The surface we are looking at is a helical stretch of a bacterial rubrerythrin. Glutamates cluster at one end, around a tryptophan. A threonine and an alanine sit in the middle, and lysines, a histidine and an arginine run toward the other end. A 67-residue minibinder covers this surface with its first and third helices.

Here is the target: MSKLGGSKTEGNLKAAFAGESQANRRYLYFAQKADVEGYNDVATVFRSTAEGETGHAHGHLEFLEAVGDPATGLKIGGTSDNLKAAIAGETHEYTDMYPGMARTAREEGFDEIAEWFETLAKAEKSHAGRFQKALDTL

And here is the starting binder: DFVEEFQEFLDKLDAGELDESAAKLIKKLKKYLEKAEELAKKDPKMRRHYPAIKEIVEYYVEELANQ

The two are predicted to dock like this:
């Protein structure tokens, strides 16, 4: 019996999940612009295509439950495990990822982008807190 | 800069460096949110930040109210 963990197929599932997720948000963003410009039929195409990307991404993630959360490596599937994985992901984002990205942006002279990353770090902290409260009340 | 001032306030709040009552801190947070909403009507930078500022303020208000 083949094991998914450590396989090239695991790597491909993670890459596809990330790509489908990114495409989803890009298409929703494009749809907003199309509506503003009066291309409402085009906006509909972007939104309907984005909906399909969600289904694809969830299919990939369903397989990945056997090896862990693609973002944190933690166990997922049940609500308690999902909350723990979400808290870990958000905590990494507000304590490490966004603060580090903000420092780099400032060093490179992108002060407005740095300020944006700093704001998002604060928002991710609030997400971690809300998920922790949800976990505590299960 | 409004965003910078807000972030500094949050840093002090997190560090326990503000000795004001929870009720007074909630009022300050709500004022920050009101100002952010006003600025977002005319400033693209603030429009981009506003949804994040709103969720941050709502979180801290709830935390302070449960003390």

Each variant is built on the best design so far, which we call the incumbent. Every structure and every shift in binding we discuss comes from computation, with nothing measured at the bench.

## Variant 1: Asp1Asn, Tyr60Phe, Glu63Arg

We begin with three mutations. The binder's N-terminal Asp1 lies near a like charge, the target's Glu115. On helix 3, Tyr60 grazes target Lys125, and Glu63 forms a salt bridge with target Lys133. For binding to the target, the combination is predicted to be detrimental.

None of the new residues holds a steady contact. The lost salt bridge and the missing tyrosine hydroxyl are both suspects, but this variant cannot separate them. We keep the starting design.

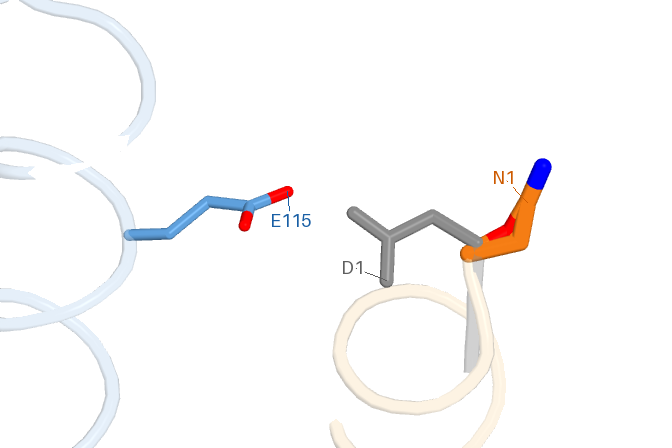
Asp1Asn beside target Glu115, with the old side chain in gray, the new one in orange and the target residue in blue. The close-ups each come from a single predicted structure, whose polar contacts are dashed; a bond that most other predictions lack is treated as absent in the text.

## Variant 2: Asp1Ser

Now only Asp1 changes, removing its negative charge from beside target Glu115. In terms of predicted binding, Asp1Ser leaves the binder on par with the incumbent.

Serine hydrogen-bonds to Glu115, which looks like a good trade. Perhaps a chain end is too mobile and exposed for it to matter. Asp1 stays.

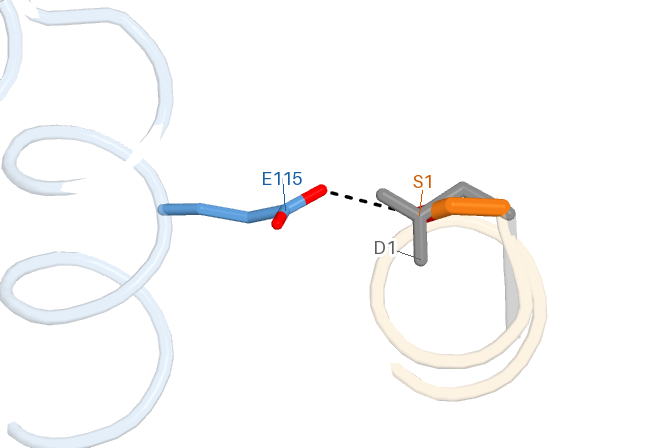
Asp1Ser next to target Glu115.

## Variant 3: Ile56Trp

Ile56, on the binder's helix 3, rests against target Lys122 and Ala123. For the binder carrying Ile56Trp, the modelled association is disfavored relative to the incumbent.

Tryptophan keeps those neighbors and reaches target Thr119, even hydrogen-bonding to its backbone. The added contacts do not explain the loss, though the ring may be too bulky where the helices meet. We keep isoleucine.

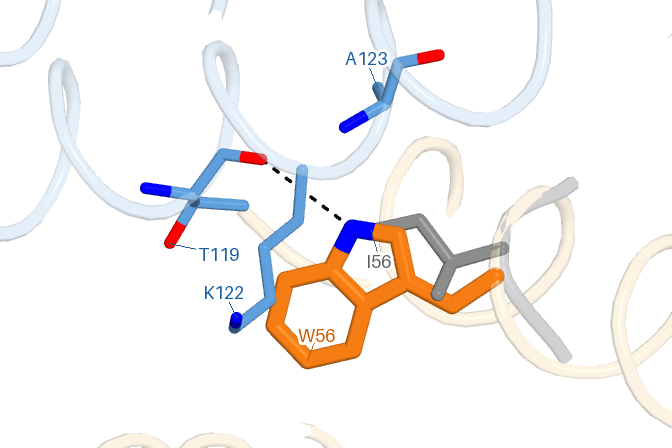
Ile56Trp with target Thr119, Lys122 and Ala123.

## Variant 4: Glu4Asp, Asp14Ile, Glu63Arg

On helix 1, the binder's Glu4 brushes target Glu115 and Asp14 pairs with target Lys125. Glu63 has its bridge to target Lys133. Relative to the incumbent, these mutations make the computed interaction weaker.

Ile14 lies against target Lys122 and Lys125 but cannot pair with their charges. Arg63 finds no lasting partner, and Asp4 puts its charge close to Glu115. Poorer charge matching is a plausible cause, and we discard the set.

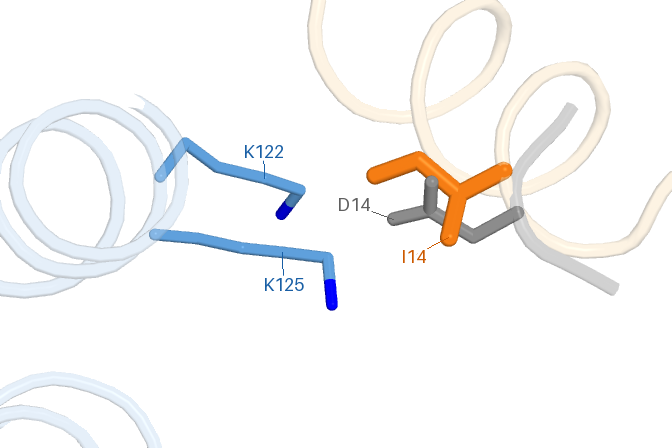
Asp14Ile with target Lys122 and Lys125.

## Variant 5: Val3Pro, His49Phe, Glu62Arg

The binder's Val3, early in helix 1, skims target Glu115 and Thr119. On helix 3, His49 lies against target Trp116 and Thr119, hydrogen-bonding to the latter, while Glu62 pairs with target Arg130. For binding, this trio is predicted to be severely detrimental.

No reliable bound arrangement emerges, so we have only chemistry to go on. Proline can disturb a helix, phenylalanine cannot supply that hydrogen bond, and arginine would face another arginine. Any could contribute, and none is kept.

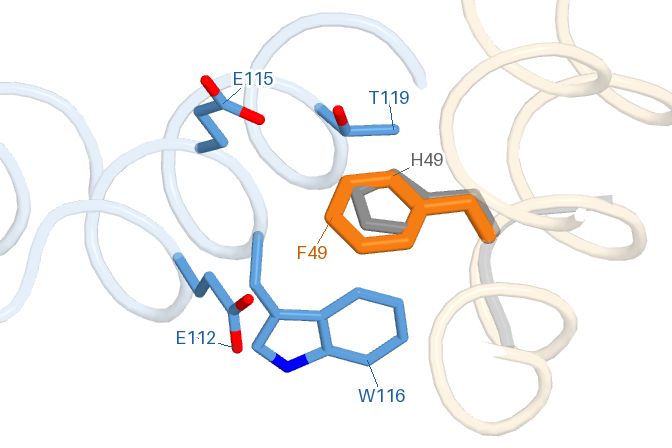
His49Phe with target Glu112, Glu115, Trp116 and Thr119.

## Variant 6: Asp1Asn, Leu10Val, Glu63Arg

We again replace Asp1, near target Glu115, and Glu63, paired with target Lys133. Joining them is helix 1's Leu10, which leans on target Lys122. In terms of binding, the result is expected to match the incumbent.

Asn1 hydrogen-bonds to Glu115, Val10 still reaches Lys122, and Arg63 again lacks a partner. Comparison with variant 1 casts suspicion on Tyr60Phe, although valine could be compensating here. The starting design stands.

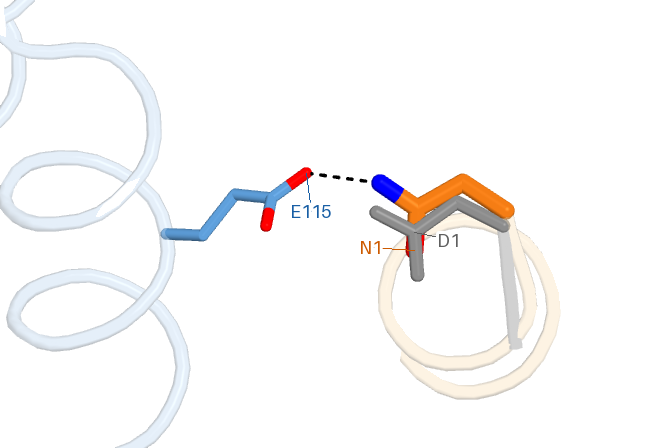
Asp1Asn alongside target Glu115.

## Variant 7: His49Glu

The binder's His49, which touches target Trp116 and hydrogen-bonds to target Thr119, becomes an acid. With His49Glu, the predicted association is favored over the incumbent.

Glutamate preserves those contacts, despite sitting near the like charge of target Glu115. Binder Lys45 also settles against target Glu112. Possibly the carboxylate accepts a better hydrogen bond from Thr119, while nearby Lys45 softens the repulsion. We carry His49Glu forward.

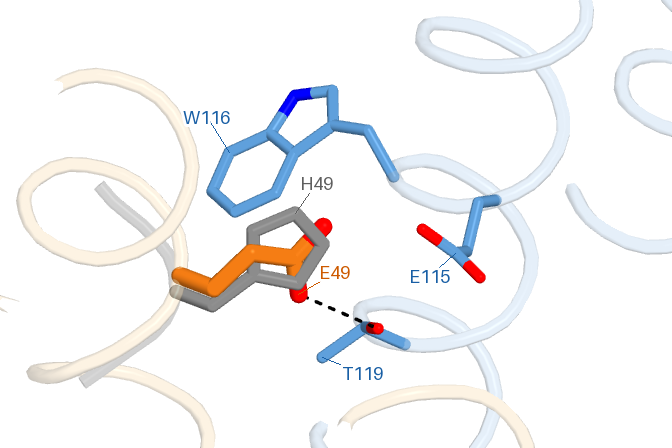
His49Glu with target Glu115, Trp116 and Thr119.

## Variant 8: Glu58Asp

Glu58, on the binder's helix 3, only just reaches target Arg130. Relative to the incumbent, Glu58Asp makes the modelled interaction neither stronger nor weaker.

The shorter acid keeps the same charge and the same glancing contact, so the target probably sees little difference. Glu58 remains.

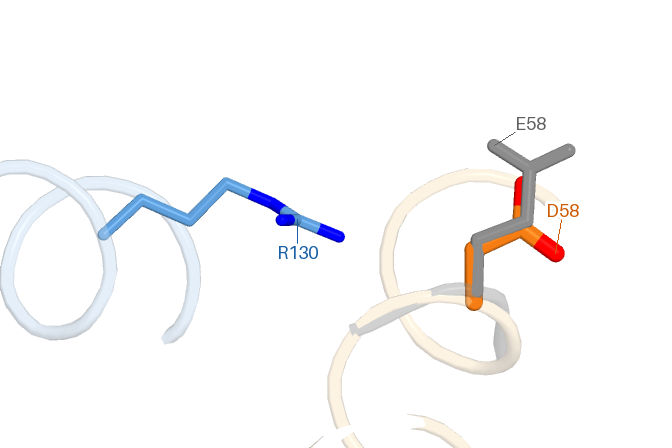
Glu58Asp near target Arg130.

## Variant 9: Leu10Ala

Here we trim the binder's Leu10, which lies against target Lys122, to a methyl group. For binding to the target, Leu10Ala is computed to be neutral.

Alanine still touches Lys122, suggesting that leucine's extra carbons add little. The incumbent is unchanged.

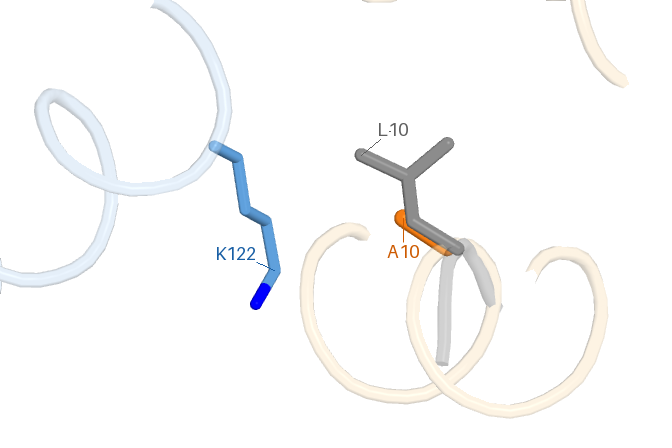
Leu10Ala beside target Lys122.

## Variant 10: Glu55His

The binder's Glu55, midway along helix 3, contacts target Ala123 and His127 and hydrogen-bonds to that histidine. In terms of predicted binding, Glu55His makes the binder inferior to the incumbent.

The new ring merely skirts target Ser126, His127 and Arg130, and the hydrogen bond is gone. A flexible carboxylate probably meets His127 more easily than another histidine does. We retain Glu55.

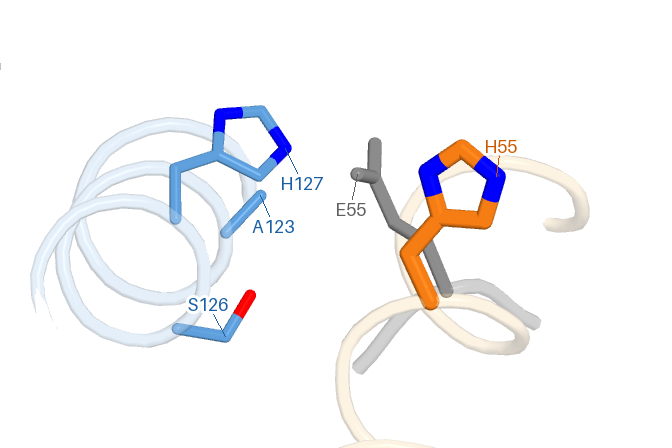
Glu55His with target Ala123, Ser126 and His127.

## Variant 11: Gln7His

In the incumbent, helix 1's Gln7 rests on target Glu118 and hydrogen-bonds to the target's Thr119 and Glu115 backbone. For the binder carrying Gln7His, the computed association is favored over the incumbent.

Histidine gives up the backbone bond but keeps the one to Thr119, and it nestles among target Glu115, Glu118, Thr119 and Lys122. A flat, polar ring seems to cover this patch better. Gln7His joins His49Glu in the incumbent.

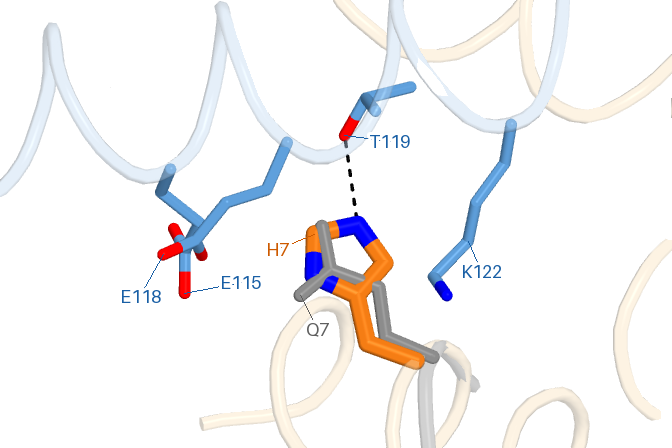
Gln7His among target Glu115, Glu118, Thr119 and Lys122.

## Variant 12: Tyr60Phe

This time the binder's Tyr60, in faint contact with target Lys125, loses its hydroxyl with no accompanying mutation. Relative to the incumbent, Tyr60Phe makes the predicted interaction weaker.

Phenylalanine has no persistent target contact. The result supports our suspicion about variant 1, yet so marginal a contact hardly explains it. The hydroxyl may help the binder hold its own shape. Tyrosine stays.

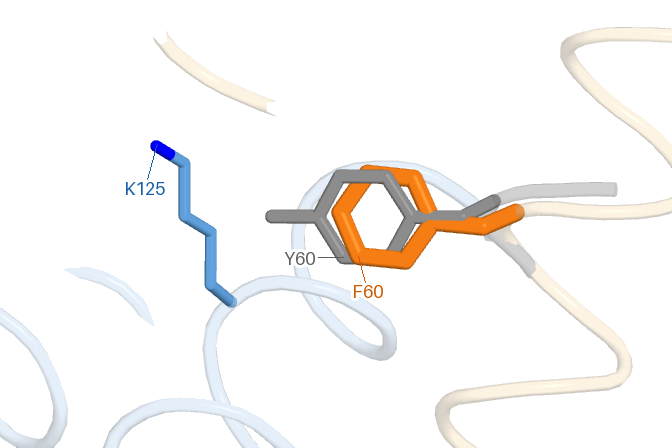
Tyr60Phe near target Lys125.

## Variant 13: His7Ser, Arg47Asn, Glu49Lys

The binder's His7 and Glu49 both hydrogen-bond to target Thr119 and cover the surface around it. Arg47, on helix 3, has no regular target partner. For binding, these mutations are predicted to be strongly detrimental.

Ser7 only grazes target Lys122. Lys49 still touches target Trp116 and gains a salt bridge to target Glu115, but binder Lys45 loses its own bridge there. Neither replacement bonds to Thr119, which is a likely cause, though we cannot apportion blame. The incumbent holds.

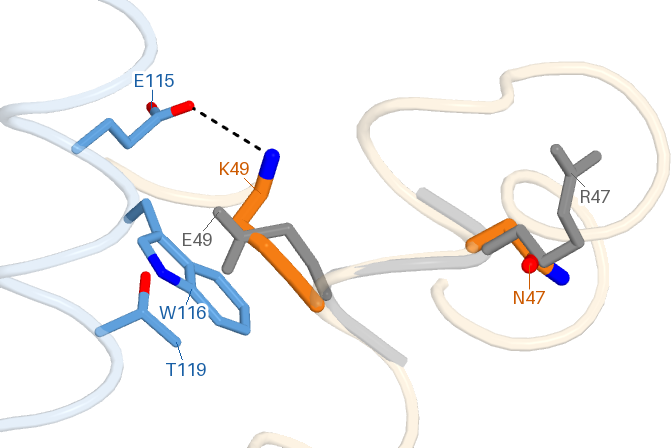
Glu49Lys and Arg47Asn with target Glu115, Trp116 and Thr119.

## Variant 14: Glu4Gln, Leu10Tyr, Ile53Met

In the incumbent, Glu4 sits near the like charge of target Glu115, Leu10 leans on target Lys122, and helix 3's Ile53 makes no steady target contact. In terms of binding, this set is expected to make the binder superior to the incumbent.

Gln4 sheds the charge and hydrogen-bonds through its backbone to Glu115. Tyr10 lies against Lys122, Met53 stays off the target, and binder Ile56 now reaches target Thr119. Reduced repulsion, a broader ring or internal repacking could each help. We carry all three mutations forward.

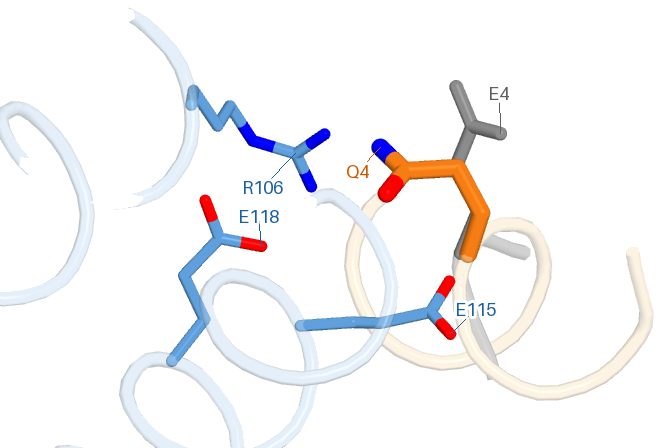
Glu4Gln with target Arg106, Glu115 and Glu118.

## Variant 15: Glu63Met

The binder's Glu63, salt-bridged to target Lys133, gives way to an uncharged side chain. With Glu63Met, the modelled association is on par with the incumbent.

Methionine makes no lasting contact, so this peripheral bridge appears dispensable, consistent with variant 6. With nothing gained, we keep Glu63.

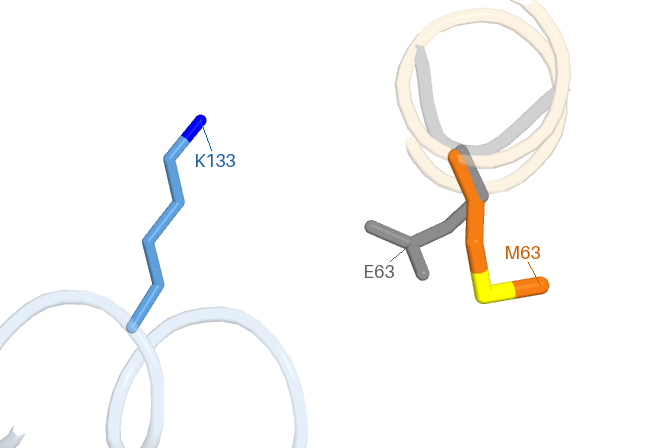
Glu63Met near target Lys133.

## Variant 16: Val3Ala

In the incumbent, Val3 sits against target Glu115. Relative to that design, Val3Ala makes the predicted interaction much weaker.

Alanine scarcely reaches Glu115. Binder His7 gains a hydrogen bond to target Lys122, but binder Glu49 and Ile56 both lose their packing against target Thr119. Valine may therefore help seat both helices on the target, and we keep it.

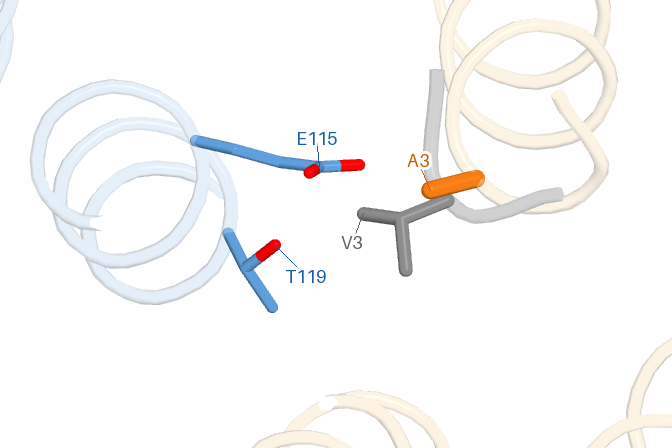
Val3Ala with target Glu115 and Thr119.

## What this target wants

The best design overall is variant 14, which carries Glu4Gln, Gln7His, Leu10Tyr, His49Glu and Ile53Met. It is predicted to bind far better than the start, with a confidently modelled interface.

Here is its sequence: DFVQEFHEFYDKLDAGELDESAAKLIKKLKKYLEKAEELAKKDPKMRREYPAMKEIVEYYVEELANQ

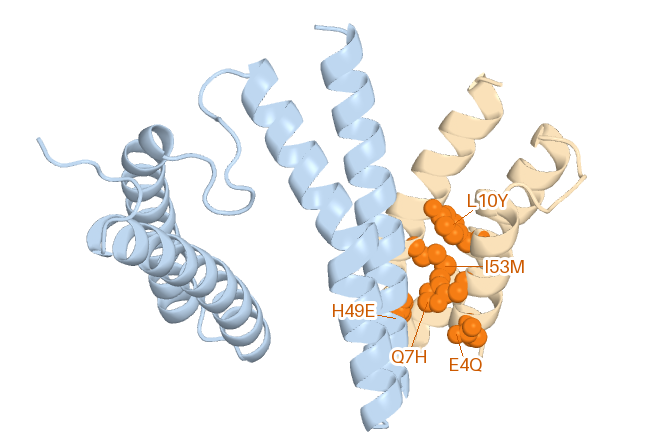
The final complex, with the target in pale blue, the binder in pale orange and the side chains that differ from the start as orange spheres.

The predictions favor an interface centered on target Thr119, with binder His7 and Glu49 both covering it and hydrogen-bonding to it. Around that center, they prefer medium-sized, branched side chains at binder positions 3 and 56, glutamate at 55 facing target His127, and tyrosine at 60 for reasons the contacts leave unclear. The binder's Gln4, Tyr10 and Met53 are favored as a group, although position 10 also tolerates small residues.

Complementary charges frame the modelled site. Binder Lys45 and Arg48 meet target Glu115 and Glu112, while binder Asp11, Asp14 and Glu62 meet target Lys122, Lys125 and Arg130. None of these pairs is tested alone. Binder positions 1, 58 and 63 appear forgiving.

The predictions argue against shrinking Val3, putting tryptophan at 56, swapping Glu55 for histidine or removing Tyr60's hydroxyl. They also disfavor giving up the contacts around target Thr119, even when a new salt bridge or hydrogen bond comes in exchange.